# A nanobody against an ArsR family regulator

The target was an ArsR family transcriptional regulator from the TACK group.

Target sequence: MDLEDILSSSCRRKIIKYLAENGPTNIMQLILGIRGKYPQTNAELQILQKEDIILDQHTGRMRIIRLNKENPNTNLVLQALKLLNSGKNKNKLQK

Starting nanobody, numbered sequentially along the chain: QVQLQESGGGLVQAGGSLRLSCTVSGRISELAILGWFRQAAGKGREFVAAMLWYGDAKYHTDSVKGRFTISKDSAKNTMYLQMNSLKPEDTAVYYCAHTGRLYSLNAIEKYNNWGQGTQVTVSS

Backbone model:
């Protein structure tokens, strides 16, 4: 999957933004925070894990989701998301 | 359409330093990625380093980490490659390249605008 395709889903964008702002998060708190549904959120987490953007750790009943900051593509995706949001919010200033 | 022009190549002794420049003209899209590639005689073109133009994301191939640094000057629309501790194995034509879409930084097949190249020769 190309990195542009990763950002094409509003659910994936919400997951990435939430994790960037809050750090490692349990699955239930993540779902509540993005106002998501478990089936859709879980499917998007599997995609993000396959692309090495997140780490999905199961320990007993705890499931902790975190950004994979060791992967350069994770930082690229984070920076791209910031740029897309800044463009919308700061009017179209010429650079 | 983005246009790219490399400069700063030349002959340098092993252990020396050189800074390449890539001047970018035309409209640079919000998610543009610019990179450096090189091609040694008789070999394929290989990835060296790349960066997100309007951000801080950068990546260098393992063989140049710690020796080469990609950077930019937004005011001059210029990307740089600072090359330190040069080795004869770094001898190649160096190309700057651009893609306006968000791909993996080292995905050579996704870069669709290329400069003419600048020769770097490192003598022992």

All structures and binding outcomes here are computed predictions, with no measurements behind them.

## CDR3 near target Asn73 and Leu76

Round 1 made S104L in CDR3. If tested, it was expected to come out far behind the starting nanobody, the initial working design. Binder Ser104 had only grazed target Leu3 and Asn73, and the mutant could not be placed reliably on the target. A branched, nonpolar side chain may have been a poor fit beside the polar Asn73.

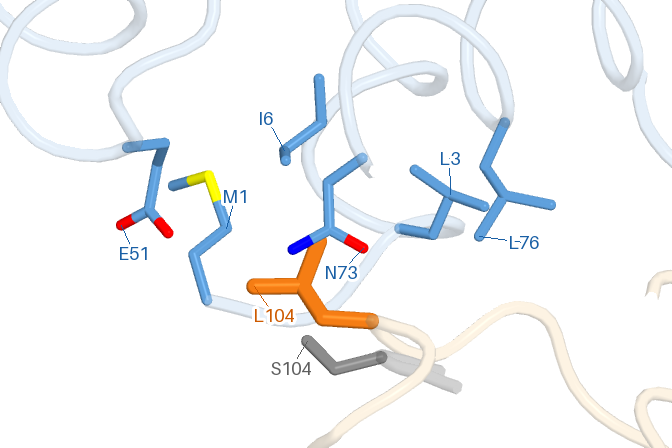
S104L near target Leu3, Glu51 and Asn73, with the old side chain in gray, the new one in orange and target residues in blue. These views use one predicted model apiece and draw its polar contacts as dashes; the description keeps to bonds found in a majority of the models.

In round 2, introducing L105R severely impaired predicted binding. Binder Leu105 had rested against target Leu76, and with arginine no dependable complex emerged. The likely cost was putting a charge where two hydrophobic side chains had met.

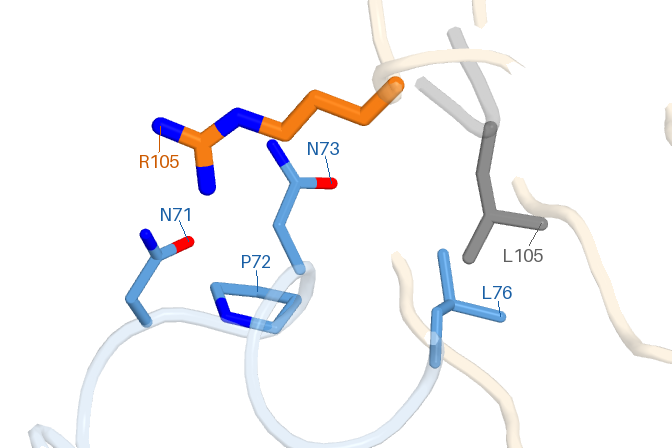
L105R with target Pro72, Asn73 and Leu76.

## CDR1 and CDR2 around target Leu83

In round 3, the predicted affinity conferred by Y54E trailed that of the working design. Tyr54, in CDR2, had lain against target Leu83, while the mutant's placement was uncertain. A carboxylate is costly to strip of water and was probably a poor partner for leucine.

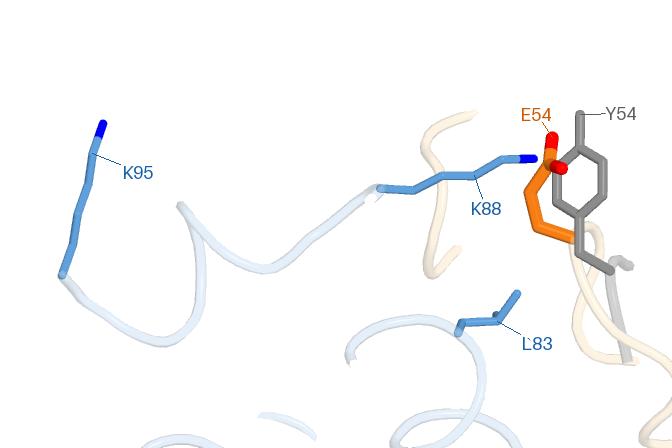
Y54E with target Leu83, Lys88 and Lys95.

Round 4 combined E30Q, L52I, D56G and L102Y, a set expected to fall far behind the working design. Binder Glu30 had contacted target Leu83 and Leu84, Leu52 had covered Leu76, Gln79 and Leu83, and Asp56 had made a backbone hydrogen bond to Gln79. Binder Leu102 had nestled among target Leu3, Glu4, Leu76 and Ala80. The variant had no reliable binding geometry. Reshaping both leucines could have spoiled the fit, but no single mutation could be blamed.

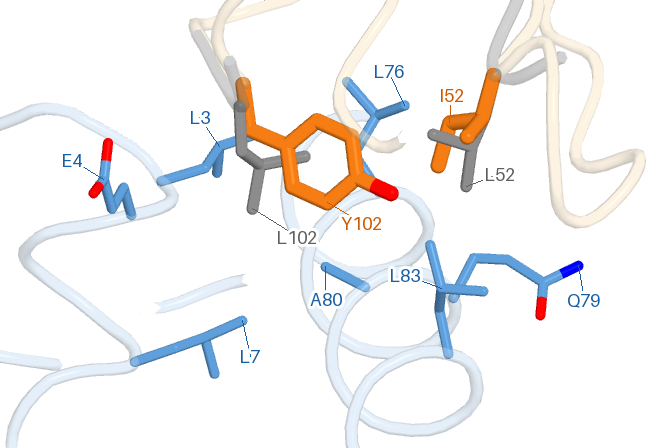
L102Y and L52I with target Leu3, Glu4, Leu76, Gln79, Ala80 and Leu83.

When introduced in round 5, E30I improved predicted binding. In CDR1, Glu30 had touched target Leu83 and Leu84, whereas isoleucine touched only Leu83. The benefit therefore seemed to come from the kind of contact, with a hydrocarbon replacing a charge beside a hydrophobic patch. E30I joined the working design.

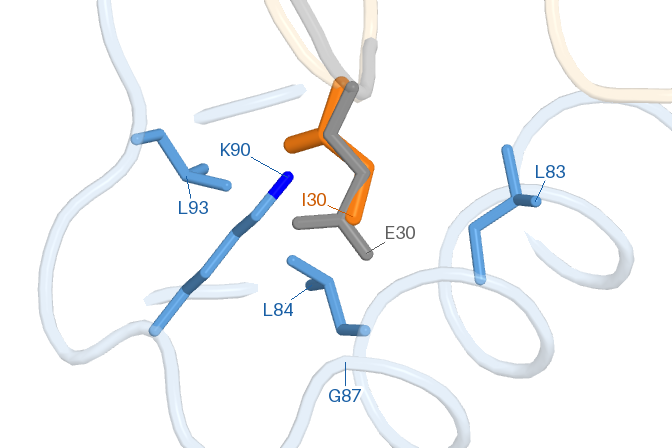
E30I with target Leu83 and Leu84.

## The target's N-terminus and nearby Glu51

In round 6, the modelled affinity of S104R fell below that of the working design. Binder Ser104 had by then been hydrogen bonded to target Asn73. Arginine gave up that bond, leaned on Leu3 and formed a salt bridge with Glu51. Elsewhere, binder Leu31 lost target Glu4, Ala57 lost Gln79, and Arg101 lost its salt bridge to Asp2. The new ion pair apparently did not cover these costs, and serine stayed.

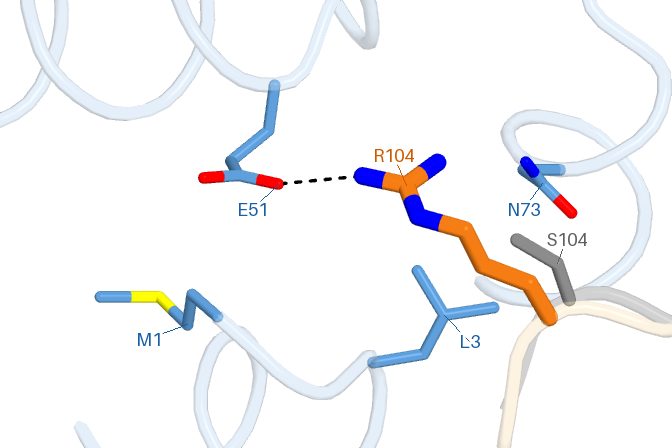
S104R with target Met1, Leu3, Glu51 and Asn73.

Round 7 made L31D, Y59R, R101H and L102N together. If tested, this variant should have landed far behind the working design. Binder Leu31 had contacted target Glu4, Ala80, Leu83 and Leu84, and Tyr59 had rested on Pro72. Binder Arg101 had paired with the acidic Asp2, Glu4 and Asp5, while Leu102 had bridged the N-terminus and the Leu76 helix. No convincing complex remained. The set made hydrophobic anchors polar and removed a well-matched positive charge, though the individual costs could not be separated.

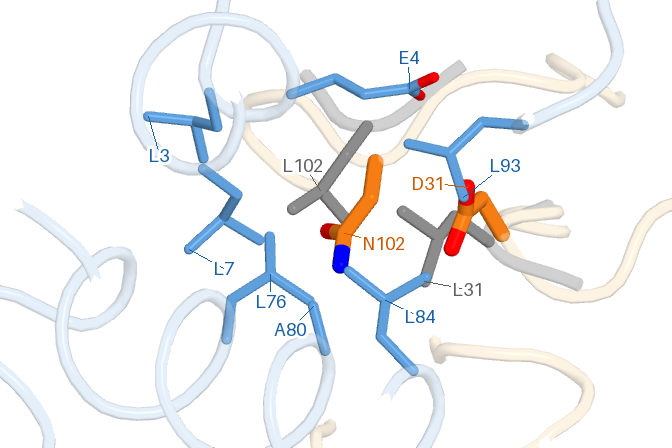
L102N and L31D, laid onto the earlier design's pose, with target Leu3, Glu4, Leu76, Ala80 and Leu84.

## The margins of CDR1 and CDR2

In round 8, S29Q had essentially no effect on predicted binding. Neither serine nor glutamine at this CDR1 position kept a lasting contact with the target, which probably explained the indifference. Ser29 was retained.

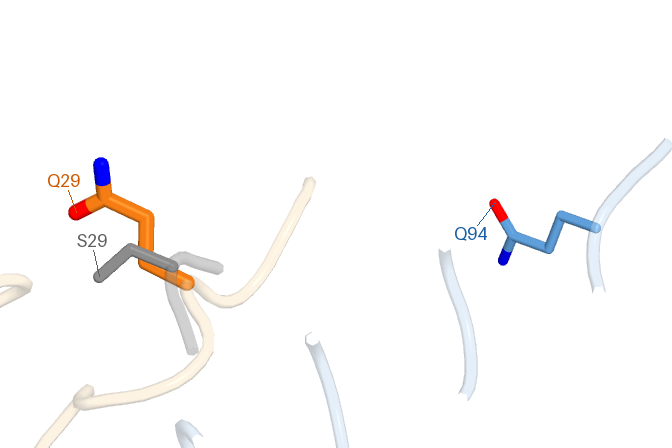
S29Q with target Gln94.

The affinity computed for G55I in round 9 trailed the working design by a wide margin. Binder Gly55 had only brushed target Gln79 and Leu83, and isoleucine pressed against both. However, binder Leu31 and Leu52 lost Leu83, and Asp56 lost its backbone hydrogen bond to Gln79. The added bulk seemed to displace established contacts, and the loop may also have needed glycine's backbone freedom.

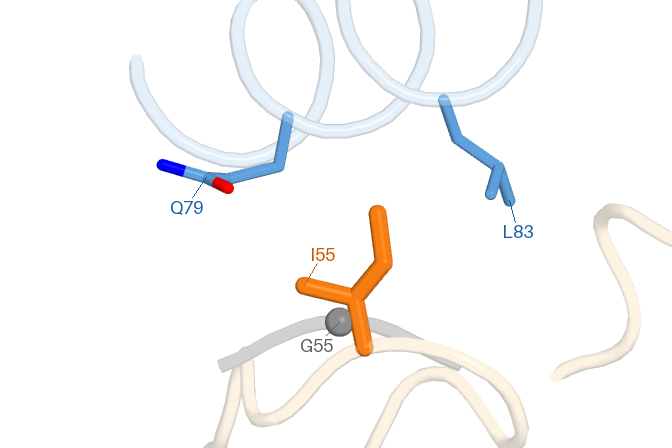
G55I with target Gln79 and Leu83.

## Along the target from Pro72 to Leu84

Round 10 made L105W, which was expected to come out ahead of the working design. Leucine had contacted target Leu76. Tryptophan spread across Pro72, Asn73 and Leu76, hydrogen bonded to the backbone of Pro72, and made a backbone hydrogen bond to Asn73. Binder Ile33 also gained Leu76, although Ala57 lost it and Asp56 lost its bond to Gln79. Unlike arginine, the indole offered a broad, uncharged surface along with a hydrogen bond donor, which plausibly suited this partly polar patch. L105W was carried forward.

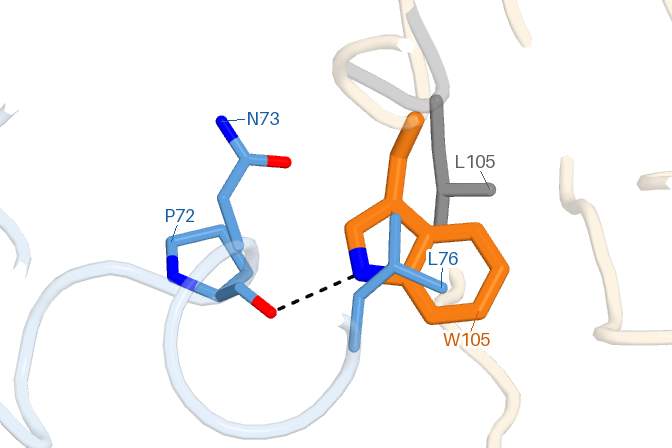
L105W with target Pro72, Asn73 and Leu76.

When introduced in round 11, L31W greatly weakened predicted binding. Binder Leu31 had reached target Glu4, Ala80, Leu83 and Leu84, but tryptophan kept only Leu84. Binder Ile30 picked up target Asn89, while Leu102 lost a backbone hydrogen bond to Glu4. The ring was probably too large for the space that leucine had filled.

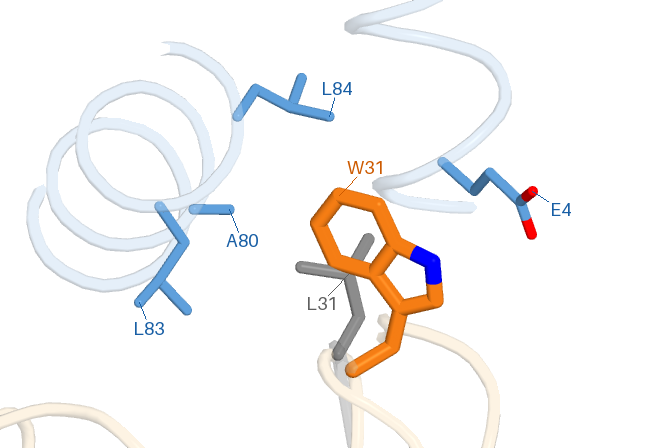
L31W with target Glu4, Ala80, Leu83 and Leu84.

In round 12, the predicted affinity with I108P was far below that of the working design. Neither residue at this CDR3 position made steady contact with the target, yet binder Ser104 and Trp105 both lost their hydrogen bonds to target Asn73. Proline restricts the backbone and lacks an amide hydrogen, so it may have distorted the loop that presented them.

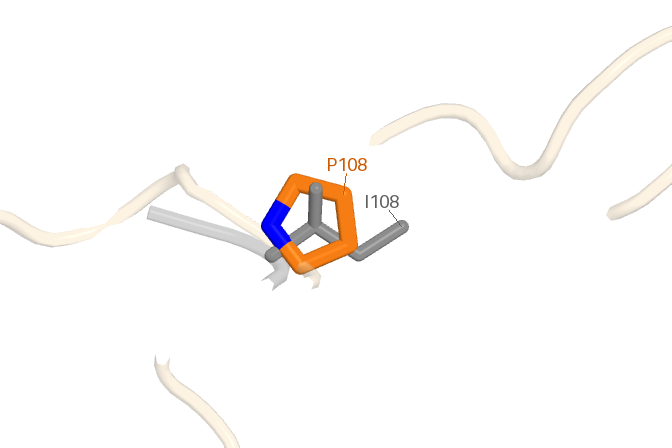
I108P, with no target residue close enough to be drawn.

Round 13 applied S104R to the current working design, and this time it was expected to come out ahead. Arginine again traded serine's hydrogen bond to target Asn73 for contact with Leu3 and a salt bridge to Glu51, but now it also lay against Asn73. Binder Leu31 lost target Glu4, and Arg101 lost its salt bridges to Asp2 and Asp5. The only sequence difference from round 6 was Trp105, which may have held the loop where arginine could be useful. S104R was kept.

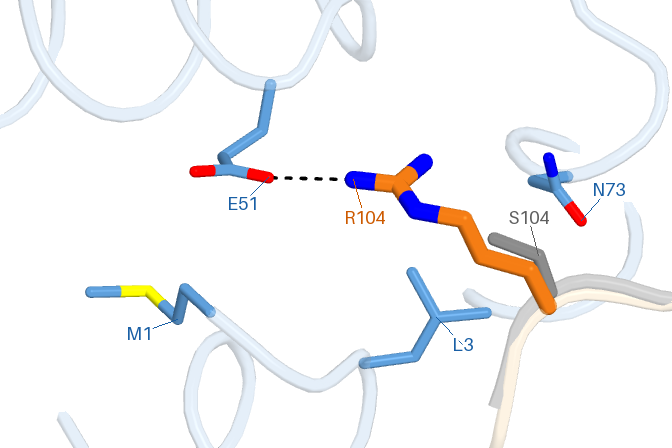
S104R with target Met1, Leu3, Glu51 and Asn73.

## CDR3 beside target Asp2 and Leu3, and the flanking loops

Introduced together in round 14, Y54A, T99S, Y103S and N106T improved predicted binding. Binder Ala54 kept the contact that tyrosine had made with target Leu83. Tyr103 had rested on target Asp2, whereas serine only skimmed Asp2, Leu3 and Leu76. Positions 99 and 106 made no lasting target contact before or after. Elsewhere, binder Leu31 regained Glu4, Ala57 regained Leu76, and Arg101 recovered its salt bridge to Asp2. Smaller side chains may have let the loops settle closer, but the credit belonged to the set, and all four entered the working design.

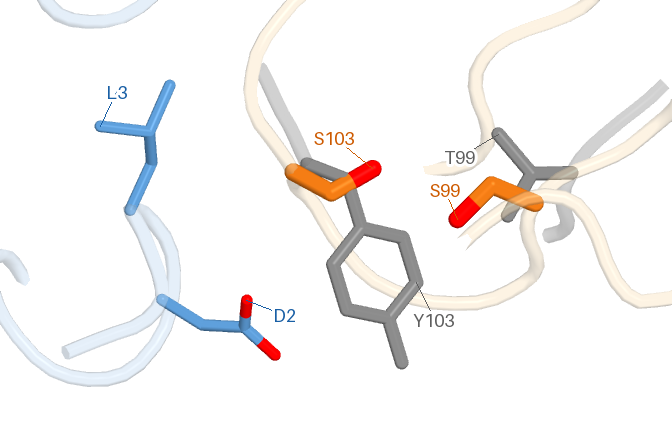
Y103S and T99S with target Asp2 and Leu3.

In round 15, the computed affinity with L102G trailed that of the working design. Binder Leu102 had filled the space among target Leu3, Glu4, Leu76 and Ala80, with backbone hydrogen bonding to Glu4. Glycine made only a backbone hydrogen bond to Leu3. Its neighbours adjusted: binder Leu31 reached Leu3, and Arg101 gained contact with Asp2 and a backbone bond to Glu4. However, binder Ala57 lost Leu76, and Arg104 lost Leu3 and its hydrogen bond to the Met1 backbone. The rearrangement apparently could not replace leucine's hydrophobic bulk.

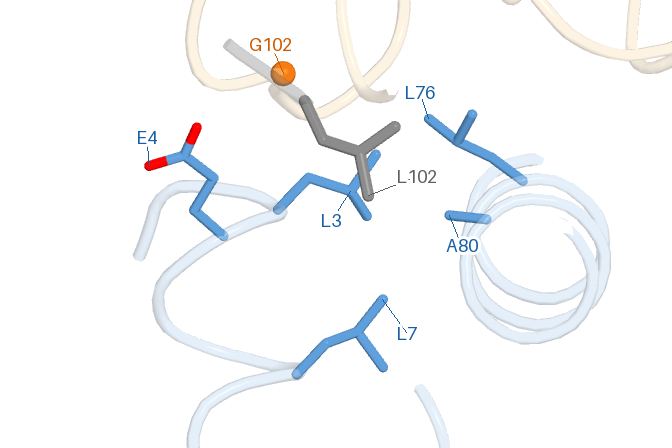
L102G with target Leu3, Glu4, Leu7, Leu76 and Ala80.

Round 16 made S103T, which was expected to come out about level with the working design. Threonine replaced serine's glancing contacts with a hydrogen bond to target Asp2. Such a bond may add little when water can satisfy the same groups, and Ser103 stayed.

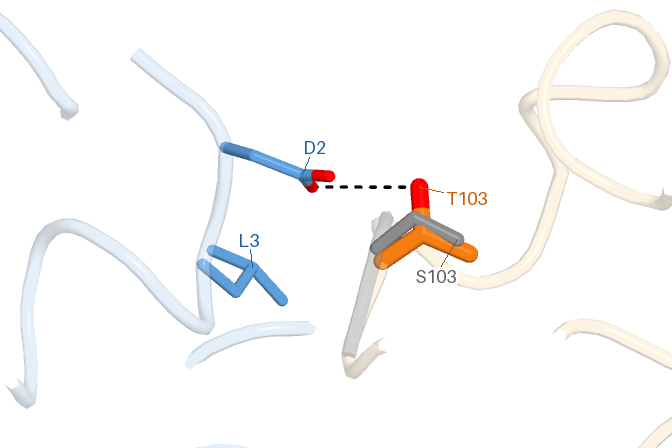
S103T with target Asp2 and Leu3.

When introduced in round 17, S103G impaired predicted binding. Glycine still brushed target Leu3 and Leu76 but no longer Asp2, and binder Ala57 lost Leu76. These small changes did not fully explain the result, although glycine may have made CDR3 too flexible.

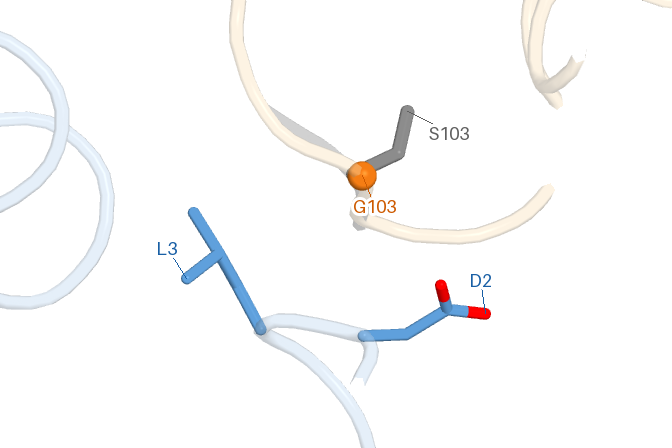
S103G with target Asp2 and Leu3.

In round 18, the predicted affinity conferred by S29E, L31A, Y59H and S103D fell far short of the working design. Binder Ser29 had made no steady contact, Leu31 had engaged target Glu4, Ala80 and Leu84, Tyr59 had covered Pro72, and Ser103 had skimmed Asp2, Leu3 and Leu76. The variant could not be positioned with confidence. Shrinking Leu31 and placing an acid beside target Asp2 were both plausible causes, but neither was tested alone.

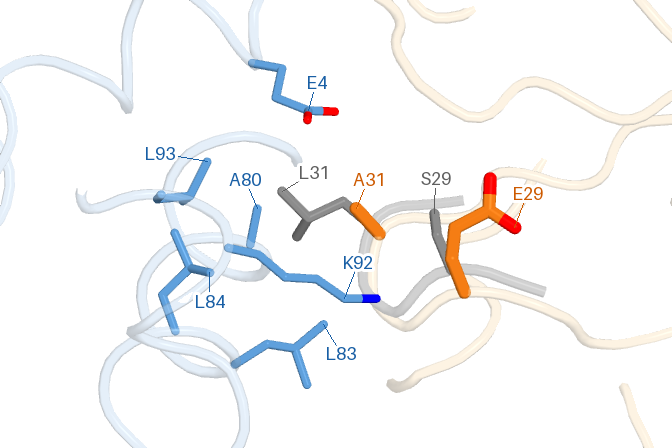
L31A and S29E, laid onto the earlier design's pose, with target Glu4, Ala80, Leu83, Leu84 and Lys92.

## The whole interface

The best design overall was the one from round 14, carrying E30I, Y54A, T99S, Y103S, S104R, L105W and N106T. It was predicted to bind far better than the starting nanobody, and its interface was modelled with confidence.

Final sequence: QVQLQESGGGLVQAGGSLRLSCTVSGRISILAILGWFRQAAGKGREFVAAMLWAGDAKYHTDSVKGRFTISKDSAKNTMYLQMNSLKPEDTAVYYCAHSGRLSRWTAIEKYNNWGQGTQVTVSS

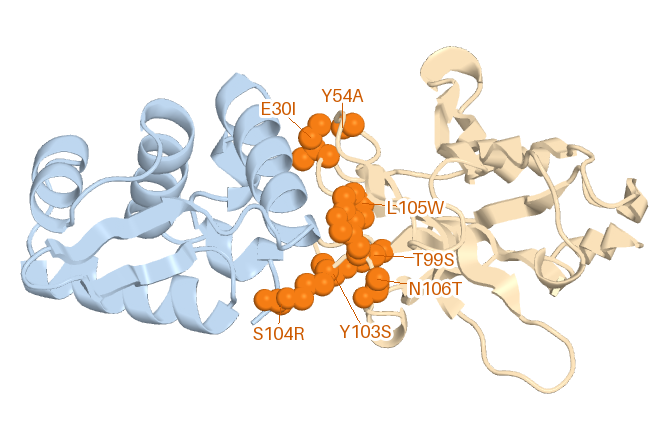
The final complex, with the target in pale blue, the binder in pale orange and the side chains that differ from the start as orange spheres.

The predictions favored hydrophobic cover for the target's helical face at Leu76, Ala80, Leu83 and Leu84. Binder Ile30, Leu31, Ile33, Leu52, Ala54 and Ala57 supplied it, and Leu102 linked that face to target Leu3 and Glu4. Size had to match the site, with leucine preferred at 31 and 102. At 105 the preference was for tryptophan, which covered target Pro72, Asn73 and Leu76 and also hydrogen bonded, while binder Tyr59 added further contact with Pro72.

At the acidic edge, the models favored positive charge: binder Arg101 facing target Asp2, Glu4 and Asp5, and Arg104 reaching Glu51, the latter helping only once Trp105 was present. Serine and threonine served about equally at 103.

The predictions argued against charge facing the target's leucines from binder positions 30, 54 or 105, against added bulk at 31 or 55, and against leucine at 104. They also disfavored glycine at 102 or 103 and proline at 108, which probably removed packing or disturbed the shape of CDR3.